# Designing a minibinder against a putative pterin-4-alpha-carbinolamine dehydratase

The target was a putative pterin-4-alpha-carbinolamine dehydratase from Gammaproteobacteria.

Target sequence: MENLKATDNQLLEFIAENQLWSLQENKLHREFVFSDFVTAFGFMAQAALIAERSNHHPEWFNVYKKVVVNLTTHEVGGISNKDFKLAKEMDKIADHIM

Starting binder: MSEEERDREILEEIKEKLKDVFLPKAEVKMEENNLVYRFKSKKFEEIDIYILVKGGKLYLVLFEDGRQILAEKIKSEEKAIEGVKKIIEAYLQ

The two are predicted to dock like this:
């Protein structure tokens, strides 16, 4: 699938159907809060493997139990299907850990 | 009739029912599967209220100056209409 900037309609559909994610300053945003630091780190490690396999990486930071994630595709100047896919994979990882 | 055509009919019906909702100088646009009400308020340069229908499911999404404020699944056309009216009243009061 080609890496194309998402249309406004595609963005609306995603955030409507995936309400734990929001559109913040033209990026997909979610804050994950886990039971402890090791669990938060485990989430990041699993997400990193997925990101590396797809060659698409998040903008994120971790403080203790919290992982703040922002997804964007710099080469298209916005959000793309790569961001939608990574968001869904991160949700799957979080669902299994939590 | 395809799901997209049914979804579009739901949007057209909502648009028709909101025709009586007065919103001076509001831009109203119908797109493929969403309806947007766009207006300026005293505090914000751009308020966007989106009504989205996909697979017969209704969603309402609100932006303030490009910042997402809410996104909700709505149970019925009547509740979507009520939601739009309440949002307009809140921002124009």
């Amino acid at each position: 699938m080609e890496n194309l900037k998402a249309t406004d309609n595609q963005l609306l559909e995603f955030i409507a159907e995936n309400q734990l994610w929001s559109l913040q300053e033209n990026k997909l945003h979610r804050e994950f809060v886990f039971s402890d630091f090791v669990t938060a780190f485990g989430f990041m490690a699993q997400a990193a493997l997925i990101a590396e396999r797809s060659n698409h990486h998040p903008e994120w930071f971790n403080v203790y139990k919290k992982v703040v994630v922002n997804l964007t595709t710099h080469e298209v100047g916005g959000i793309s299907n790569k961001d939608f896919k990574l968001a869904k994979e991160m949700d799957k990882i979080a669902d299994h850990i939590m | 009739m395809s799901e997209e055509e049914r979804d579009r009919e739901i949007l057209e019906e909502i648009k028709e029912k909101l025709k009586d909702v007065f919103l001076p100088k509001a831009e109203v646009k119908m797109e493929e599967n969403n309806l947007v009400y766009r207006f300026k308020s005293k505090k914000f340069e751009e308020i966007d209220i989106y009504i989205l229908v996909k697979g017969g499911k209704l969603y309402l999404v609100l932006f303030e100056d490009g910042r997402q404020i809410l996104a909700e699944k709505i149970k019925s056309e009547e509740k979507a209409i009520e939601g739009v009216k309440k949002i307009i009243e809140a921002y124009l009061q």

All structures and outcomes described here were computed, and none has been confirmed by experiment.

## The binder's sheet and the target's helix

The first candidate, Leu58Ile, left predicted affinity essentially unchanged and was not kept. Position 58 lay in the binder's fourth strand, where neither leucine nor isoleucine made a lasting contact with the target. Exchanging one hydrophobic isomer for the other apparently mattered little there.

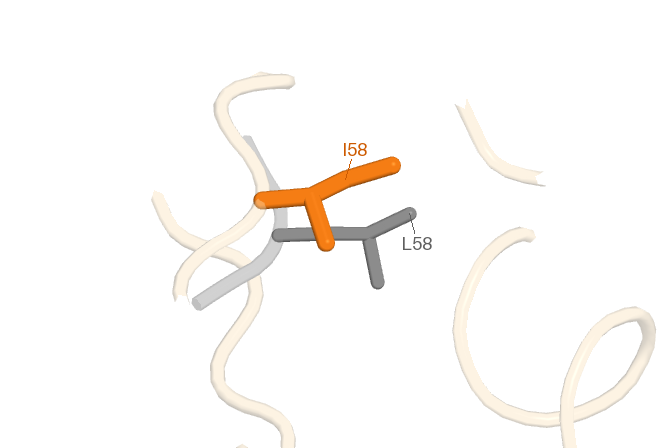
Close-up of Leu58Ile, with the old side chain in gray and the new one in orange; target residues, blue in these close-ups, are too distant to appear here. Here and below, any dashes link polar atoms that lie close in one sampled model; the description keeps to bonds found in a majority of the models.

With Asn33Tyr, predicted affinity fell. From a binder loop, Asn33 had hydrogen-bonded to Asn9 and Glu13, which lay a turn apart on the target's helix. The tyrosine variant could not be placed on the target with confidence. A compact amide can bridge neighboring polar groups, and a large ring with a distant hydroxyl was probably a poor substitute.

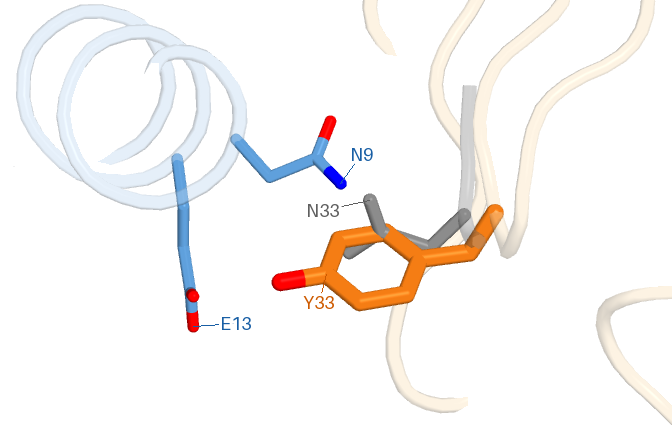
The Asn33Tyr edit beside the target's Asn9 and Glu13.

Leu52Met made a much poorer predicted binder. Leu52, in the third strand, had rested against the target's Glu13, and with methionine no reliable complex emerged. The longer, more flexible side chain may have fitted less well than branched leucine, though that contact alone hardly explained so large a loss.

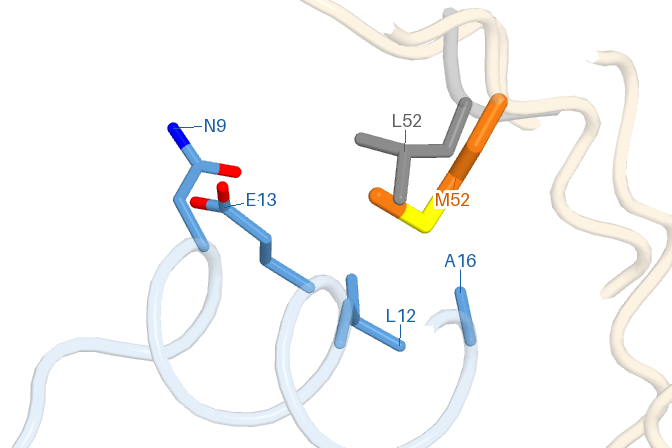
Leu52Met, shown with Asn9, Leu12, Glu13 and Ala16 of the target.

## The edges and center of the contact

Predicted affinity rose with Gly66Asn, and this candidate became the best design so far. Gly66, in the loop before the fifth strand, had made no persistent contact, whereas Asn66 formed a backbone-to-backbone hydrogen bond with the target's Glu25. Since the bond used main-chain atoms, asparagine may have helped by settling the loop into a suitable shape. Elsewhere, the binder's Glu31 now sat near the target's Asp8, a potentially repulsive pairing.

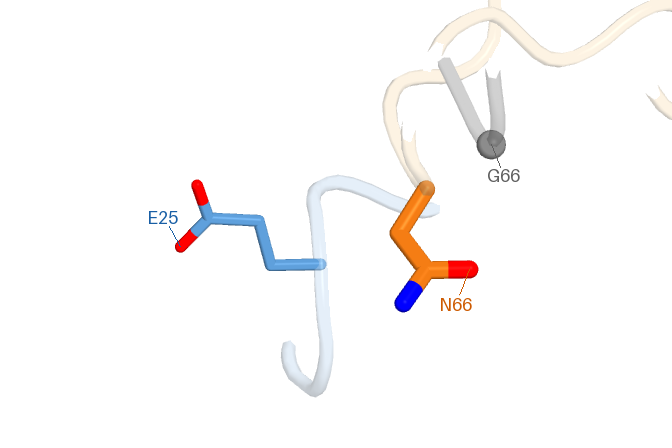
The Gly66Asn edit next to the target's Glu25.

Lys54Tyr, tried on that new background, lowered predicted affinity. Lys54, in the third strand, had lain against the target's Glu13 and formed a salt bridge with it. Tyrosine packed against Glu13 and Ala16 and hydrogen-bonded to the Glu13 backbone, but offered no charge. The binder's Asn33 also lost its bond to Glu13, and Asn34 its packing on the target's Leu12. Although the Glu31–Asp8 pairing disappeared, these losses, including that of a positive charge beside an acidic surface, seemed to outweigh the gains.

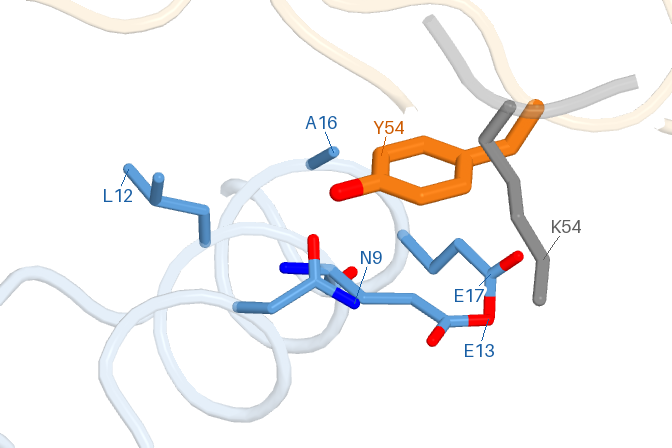
Lys54Tyr alongside target residues Asn9, Leu12, Glu13, Ala16 and Glu17.

The Asn34Ser candidate was a poorer predicted binder than the best design so far. Asn34, in the second strand, had both hydrogen-bonded to the target's Asn9 and packed against Leu12. Serine only grazed Leu12 and was presumably too short for either job. A new salt bridge between the binder's Arg67 and the target's Glu25 did not make up the difference.

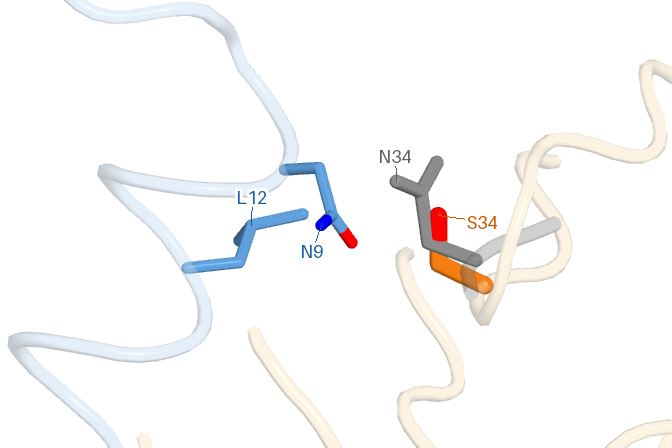
Asn34Ser with the target's Asn9 and Leu12.

Phe63Ile made no appreciable difference to predicted affinity, so phenylalanine stayed. Its ring, on the fourth strand, had packed against Leu23 in the target's strand, which isoleucine only brushed. In this design, at least, a smaller hydrophobic residue appeared to be enough.

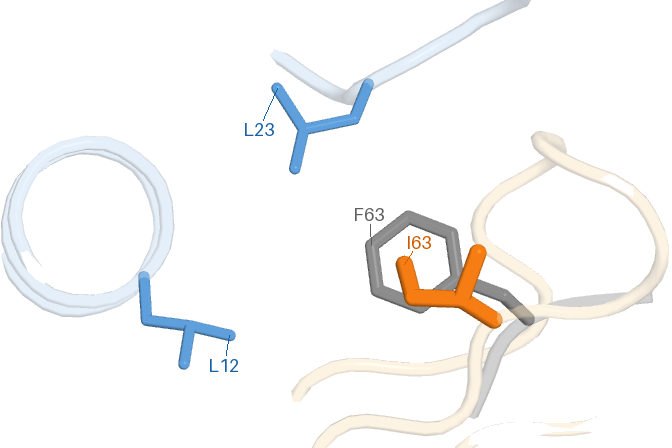
The Phe63Ile edit near Leu12 and Leu23 of the target.

Predicted affinity fell sharply with Glu32Lys. The loop residue Glu32 had hydrogen-bonded to the target's Asn9, while lysine found no stable partner. At the other end of the interface, backbone bonds from the binder's Asn66 and Gln68 to the target's Glu25 and Leu23, respectively, also vanished. The charge reversal may have shifted how the whole binder sat, but the local contacts did not show why.

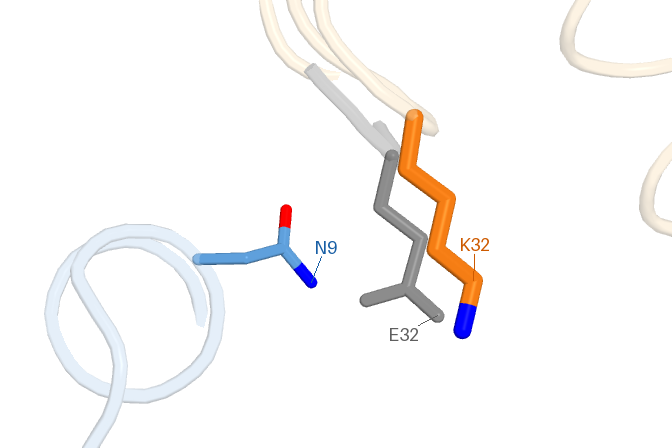
Glu32Lys beside the target's Asn9.

Tyr50Trp gave a poorer predicted binder. From the third strand, Tyr50 had packed on the target's Leu12 and hydrogen-bonded to Asp8. Tryptophan lay against both but dropped the hydrogen bond, and the binder's Asn34 lost its bond to Asn9, although Asn66 gained one to the target's Asn26. Tyrosine probably suited this spot because it offered a ring to the leucine and a hydroxyl to the aspartate, with less bulk.

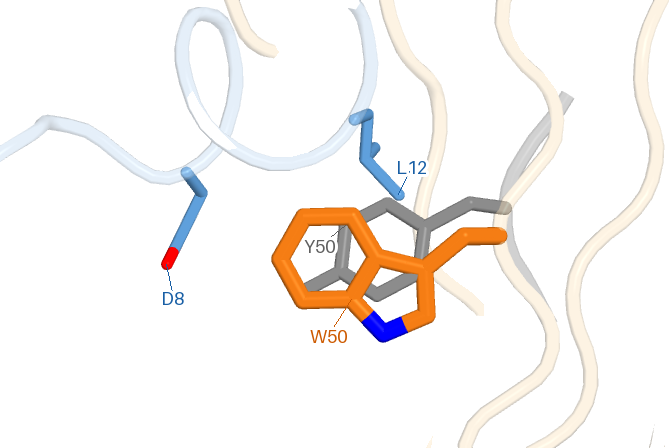
Tyr50Trp against Asp8 and Leu12 of the target.

## The acidic face of the helix and the hydrophobic patch

The next candidate combined Pro24Asp/Glu31Asp/Lys54Tyr/Gly55Lys, and predicted affinity rose. All four edits were carried forward in the new best design so far. Binder position 24, in a loop, stayed clear of the target. Shortening the loop residue Glu31 to aspartate removed its close approach to the target's Asp8 and left a glancing contact with Asn9. Tyr54 gave up lysine's salt bridge and packed along Glu13 and Glu17, while Lys55, replacing a loop glycine that had no lasting contact, formed a salt bridge with Glu17. The binder's Arg67 also paired with the target's Glu25, and Asn34 lost its bond to Asn9.

Lys54Tyr alone had lowered predicted affinity, so its companions evidently mattered. Plausibly, Lys55 restored a positive charge beside the acidic helix while the ring supplied packing, but no single edit could be credited.

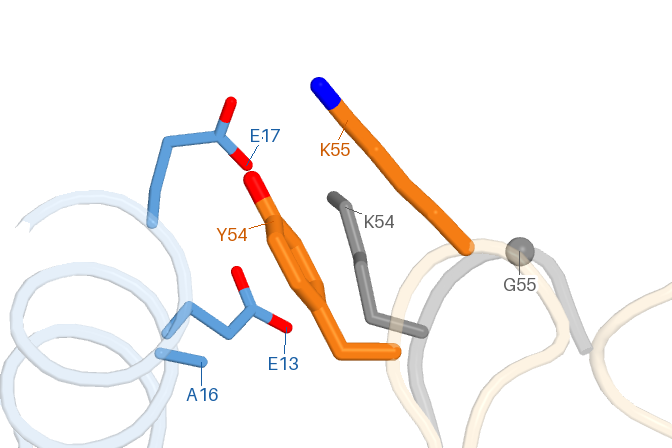
Lys54Tyr and Gly55Lys facing the target's Glu13, Ala16 and Glu17.

Asn34Ser, tried again on this background, produced a much poorer predicted binder. Here Asn34 had only been packing against the target's Leu12, yet with serine the complex could not be modelled with confidence. Together with the earlier result, this suggested that asparagine's size mattered even without its hydrogen bond.

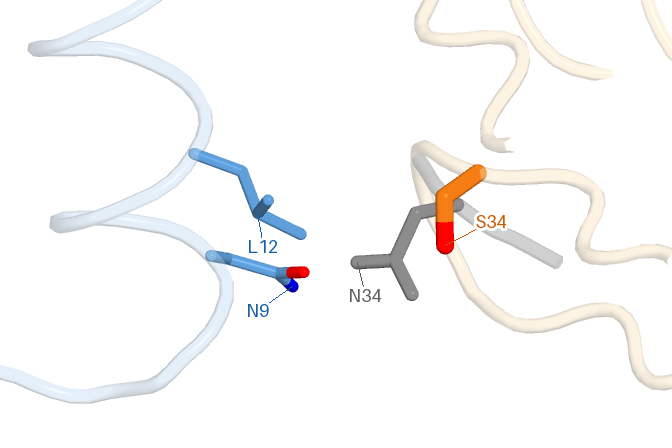
Asn34Ser in the updated design, with target residues Asn9 and Leu12.

With Tyr50Arg/Val61Ile/Phe63Lys/Asn66Asp, predicted affinity dropped steeply. The binder's Tyr50 had packed on the target's Leu12, Val61 in the fourth strand on Leu12 and Ile15, and Phe63 on Leu23, while Asn66 had held its backbone bond to Glu25. No trustworthy arrangement was found for the variant. Charged residues facing leucines, and an aspartate beside a glutamate, were likely liabilities, but their effects could not be separated.

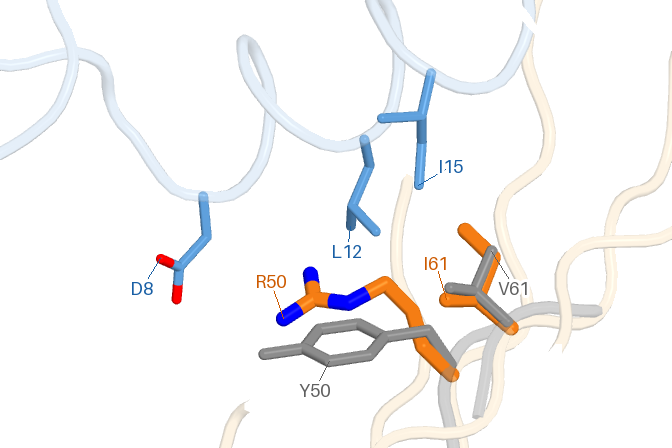
Val61Ile and Tyr50Arg, laid onto the earlier design's pose, with the target's Asp8, Leu12 and Ile15.

Phe63Tyr also sent predicted affinity far down. Phenylalanine had lain against the target's Leu23, and adding a hydroxyl left the binder without a dependable docking position. Since isoleucine had been tolerated earlier, the site seemed to need a nonpolar side chain more than a ring. The hydroxyl may have been crowded, or buried without a partner.

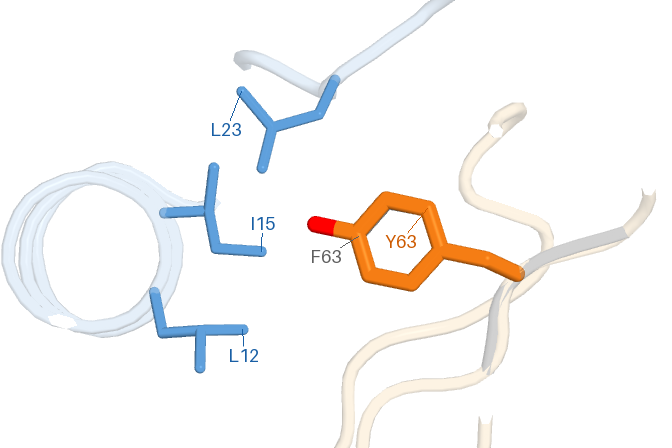
Phe63Tyr, superposed on the earlier design's pose, near the target's Leu12, Ile15 and Leu23.

The Tyr59Glu/Val61Glu/Phe63Val/Ala71Gly candidate was a far poorer predicted binder. Along the fourth strand, Tyr59 had covered the target's Ala16, Val61 had met Leu12 and Ile15, and Phe63 had met Leu23. Ala71, in the fifth strand, had just reached Ile15 and Gln19. The variant's placement was too uncertain to reveal new contacts. Taken together, the edits removed hydrophobic surface and aimed carboxylates at a nonpolar patch on an already acidic helix, which probably accounted for the loss.

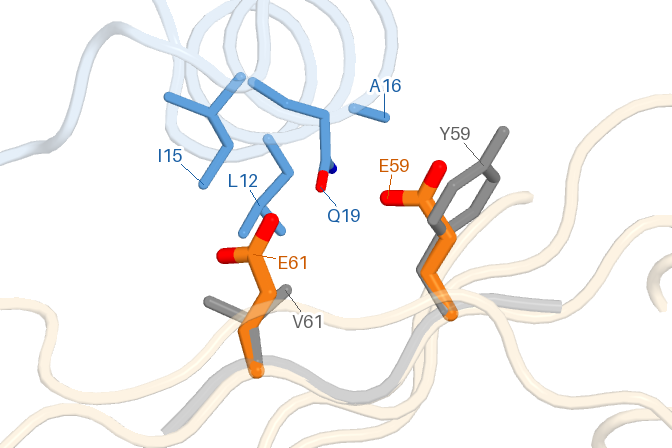
Tyr59Glu and Val61Glu, placed on the earlier design's pose, with Leu12, Ile15, Ala16 and Gln19 of the target.

## The rim of the hydrophobic patch and the loop by Asn9

Ala71Leu raised predicted affinity markedly and was kept, giving a new best design so far. Where alanine had only skimmed the target's Ile15 and Gln19, leucine packed against both, apparently filling space that a methyl group could not. The rest of the interface adjusted: the binder's Tyr50 regained its hydrogen bond to Asp8 and Tyr54 reached Ala16, while Leu52 lost contact with Glu13 and Val61 with Ile15.

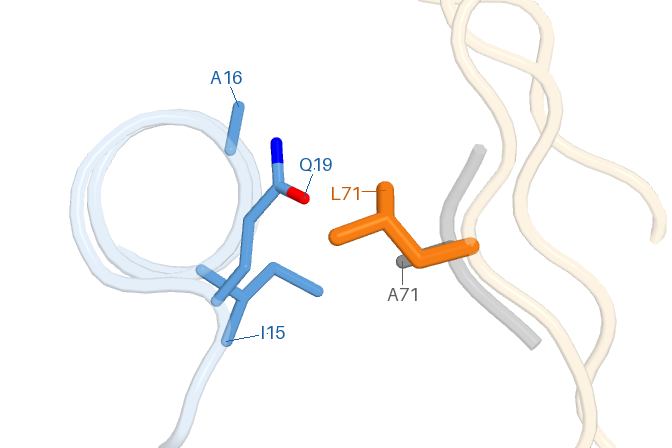
Ala71Leu with the target's Ile15, Ala16 and Gln19.

Predicted affinity held roughly steady with Val61Ile, which was not retained. Valine had packed on the target's Leu12, and isoleucine packed on Ile15 instead, while the Tyr50–Asp8 bond and the Tyr54–Ala16 contact were lost. Either branched hydrophobic residue seemed acceptable, so this edit was unlikely to have been the main cause of the loss in the earlier combination containing it.

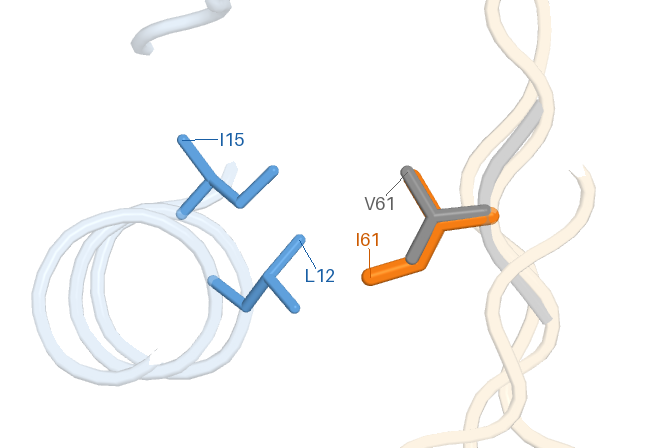
The Val61Ile edit near the target's Leu12 and Ile15.

Glu32Gly was neither a better nor a poorer predicted binder, and it was set aside. By now Glu32 made only slight contact with the target's Asn9. Glycine made none, and the binder's Asn34 recovered its hydrogen bond to that residue. The glutamate was therefore dispensable here, hinting that the earlier loss with Glu32Lys owed more to adding lysine, although the backgrounds differed.

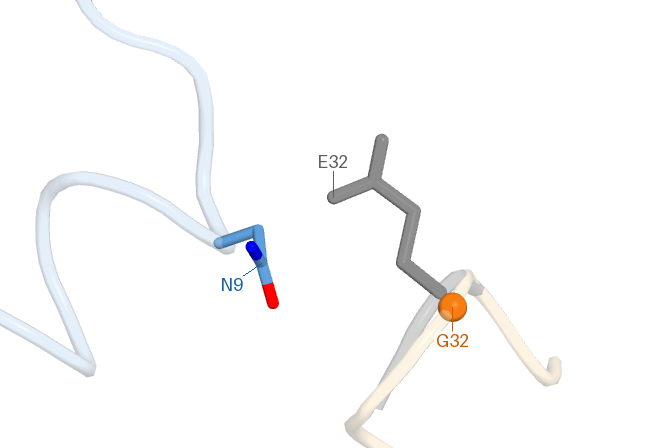
Glu32Gly beside the target's Asn9.

## The whole interface

The best design overall carried Pro24Asp/Glu31Asp/Lys54Tyr/Gly55Lys/Gly66Asn/Ala71Leu. It was a far better predicted binder than the starting design, and its interface was modelled with confidence.

Final binder: MSEEERDREILEEIKEKLKDVFLDKAEVKMDENNLVYRFKSKKFEEIDIYILVYKGKLYLVLFEDNRQILLEKIKSEEKAIEGVKKIIEAYLQ

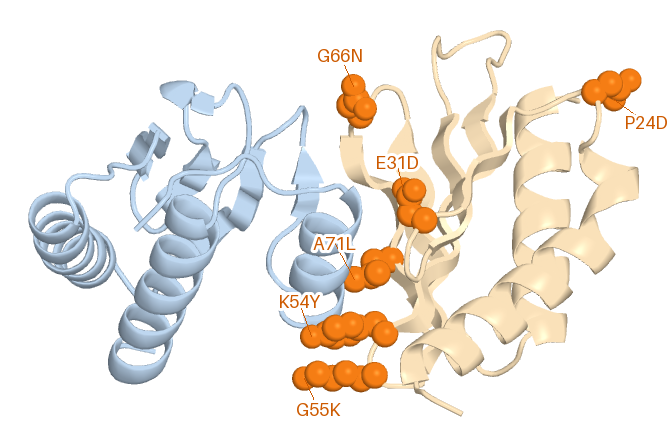
The final complex, with the target in pale blue, the binder in pale orange and the side chains that differ from the start as orange spheres.

The predictions favored a hydrophobic center covering the target's Leu12, Ile15, Ala16 and Leu23. On the binder, that meant leucine at 52, valine or isoleucine at 61, a nonpolar residue such as phenylalanine at 63, and a leucine at 71 long enough to reach Ile15 and Gln19. Tyr59 covered Ala16, though it was never tested alone.

Around that center, they favored well-fitted polar groups: the binder's Tyr50 between Asp8 and Leu12, Asn33 bridging Asn9 and Glu13, and Asn34 against Leu12. A positive charge near Glu13 or Glu17 appeared useful, with Tyr54 favored only in the combination that included Lys55. At the target's strand and the loop after it, the binder's Gln68 and Asn66 made backbone bonds to Leu23 and Glu25, and Arg67 added a salt bridge to Glu25.

The predictions argued against lysine at binder position 32, tyrosine at 33 or 63, serine at 34, tryptophan at 50 and methionine at 52. Less directly, since those edits came only in groups, they also disfavored charged side chains facing the target's hydrophobic patch.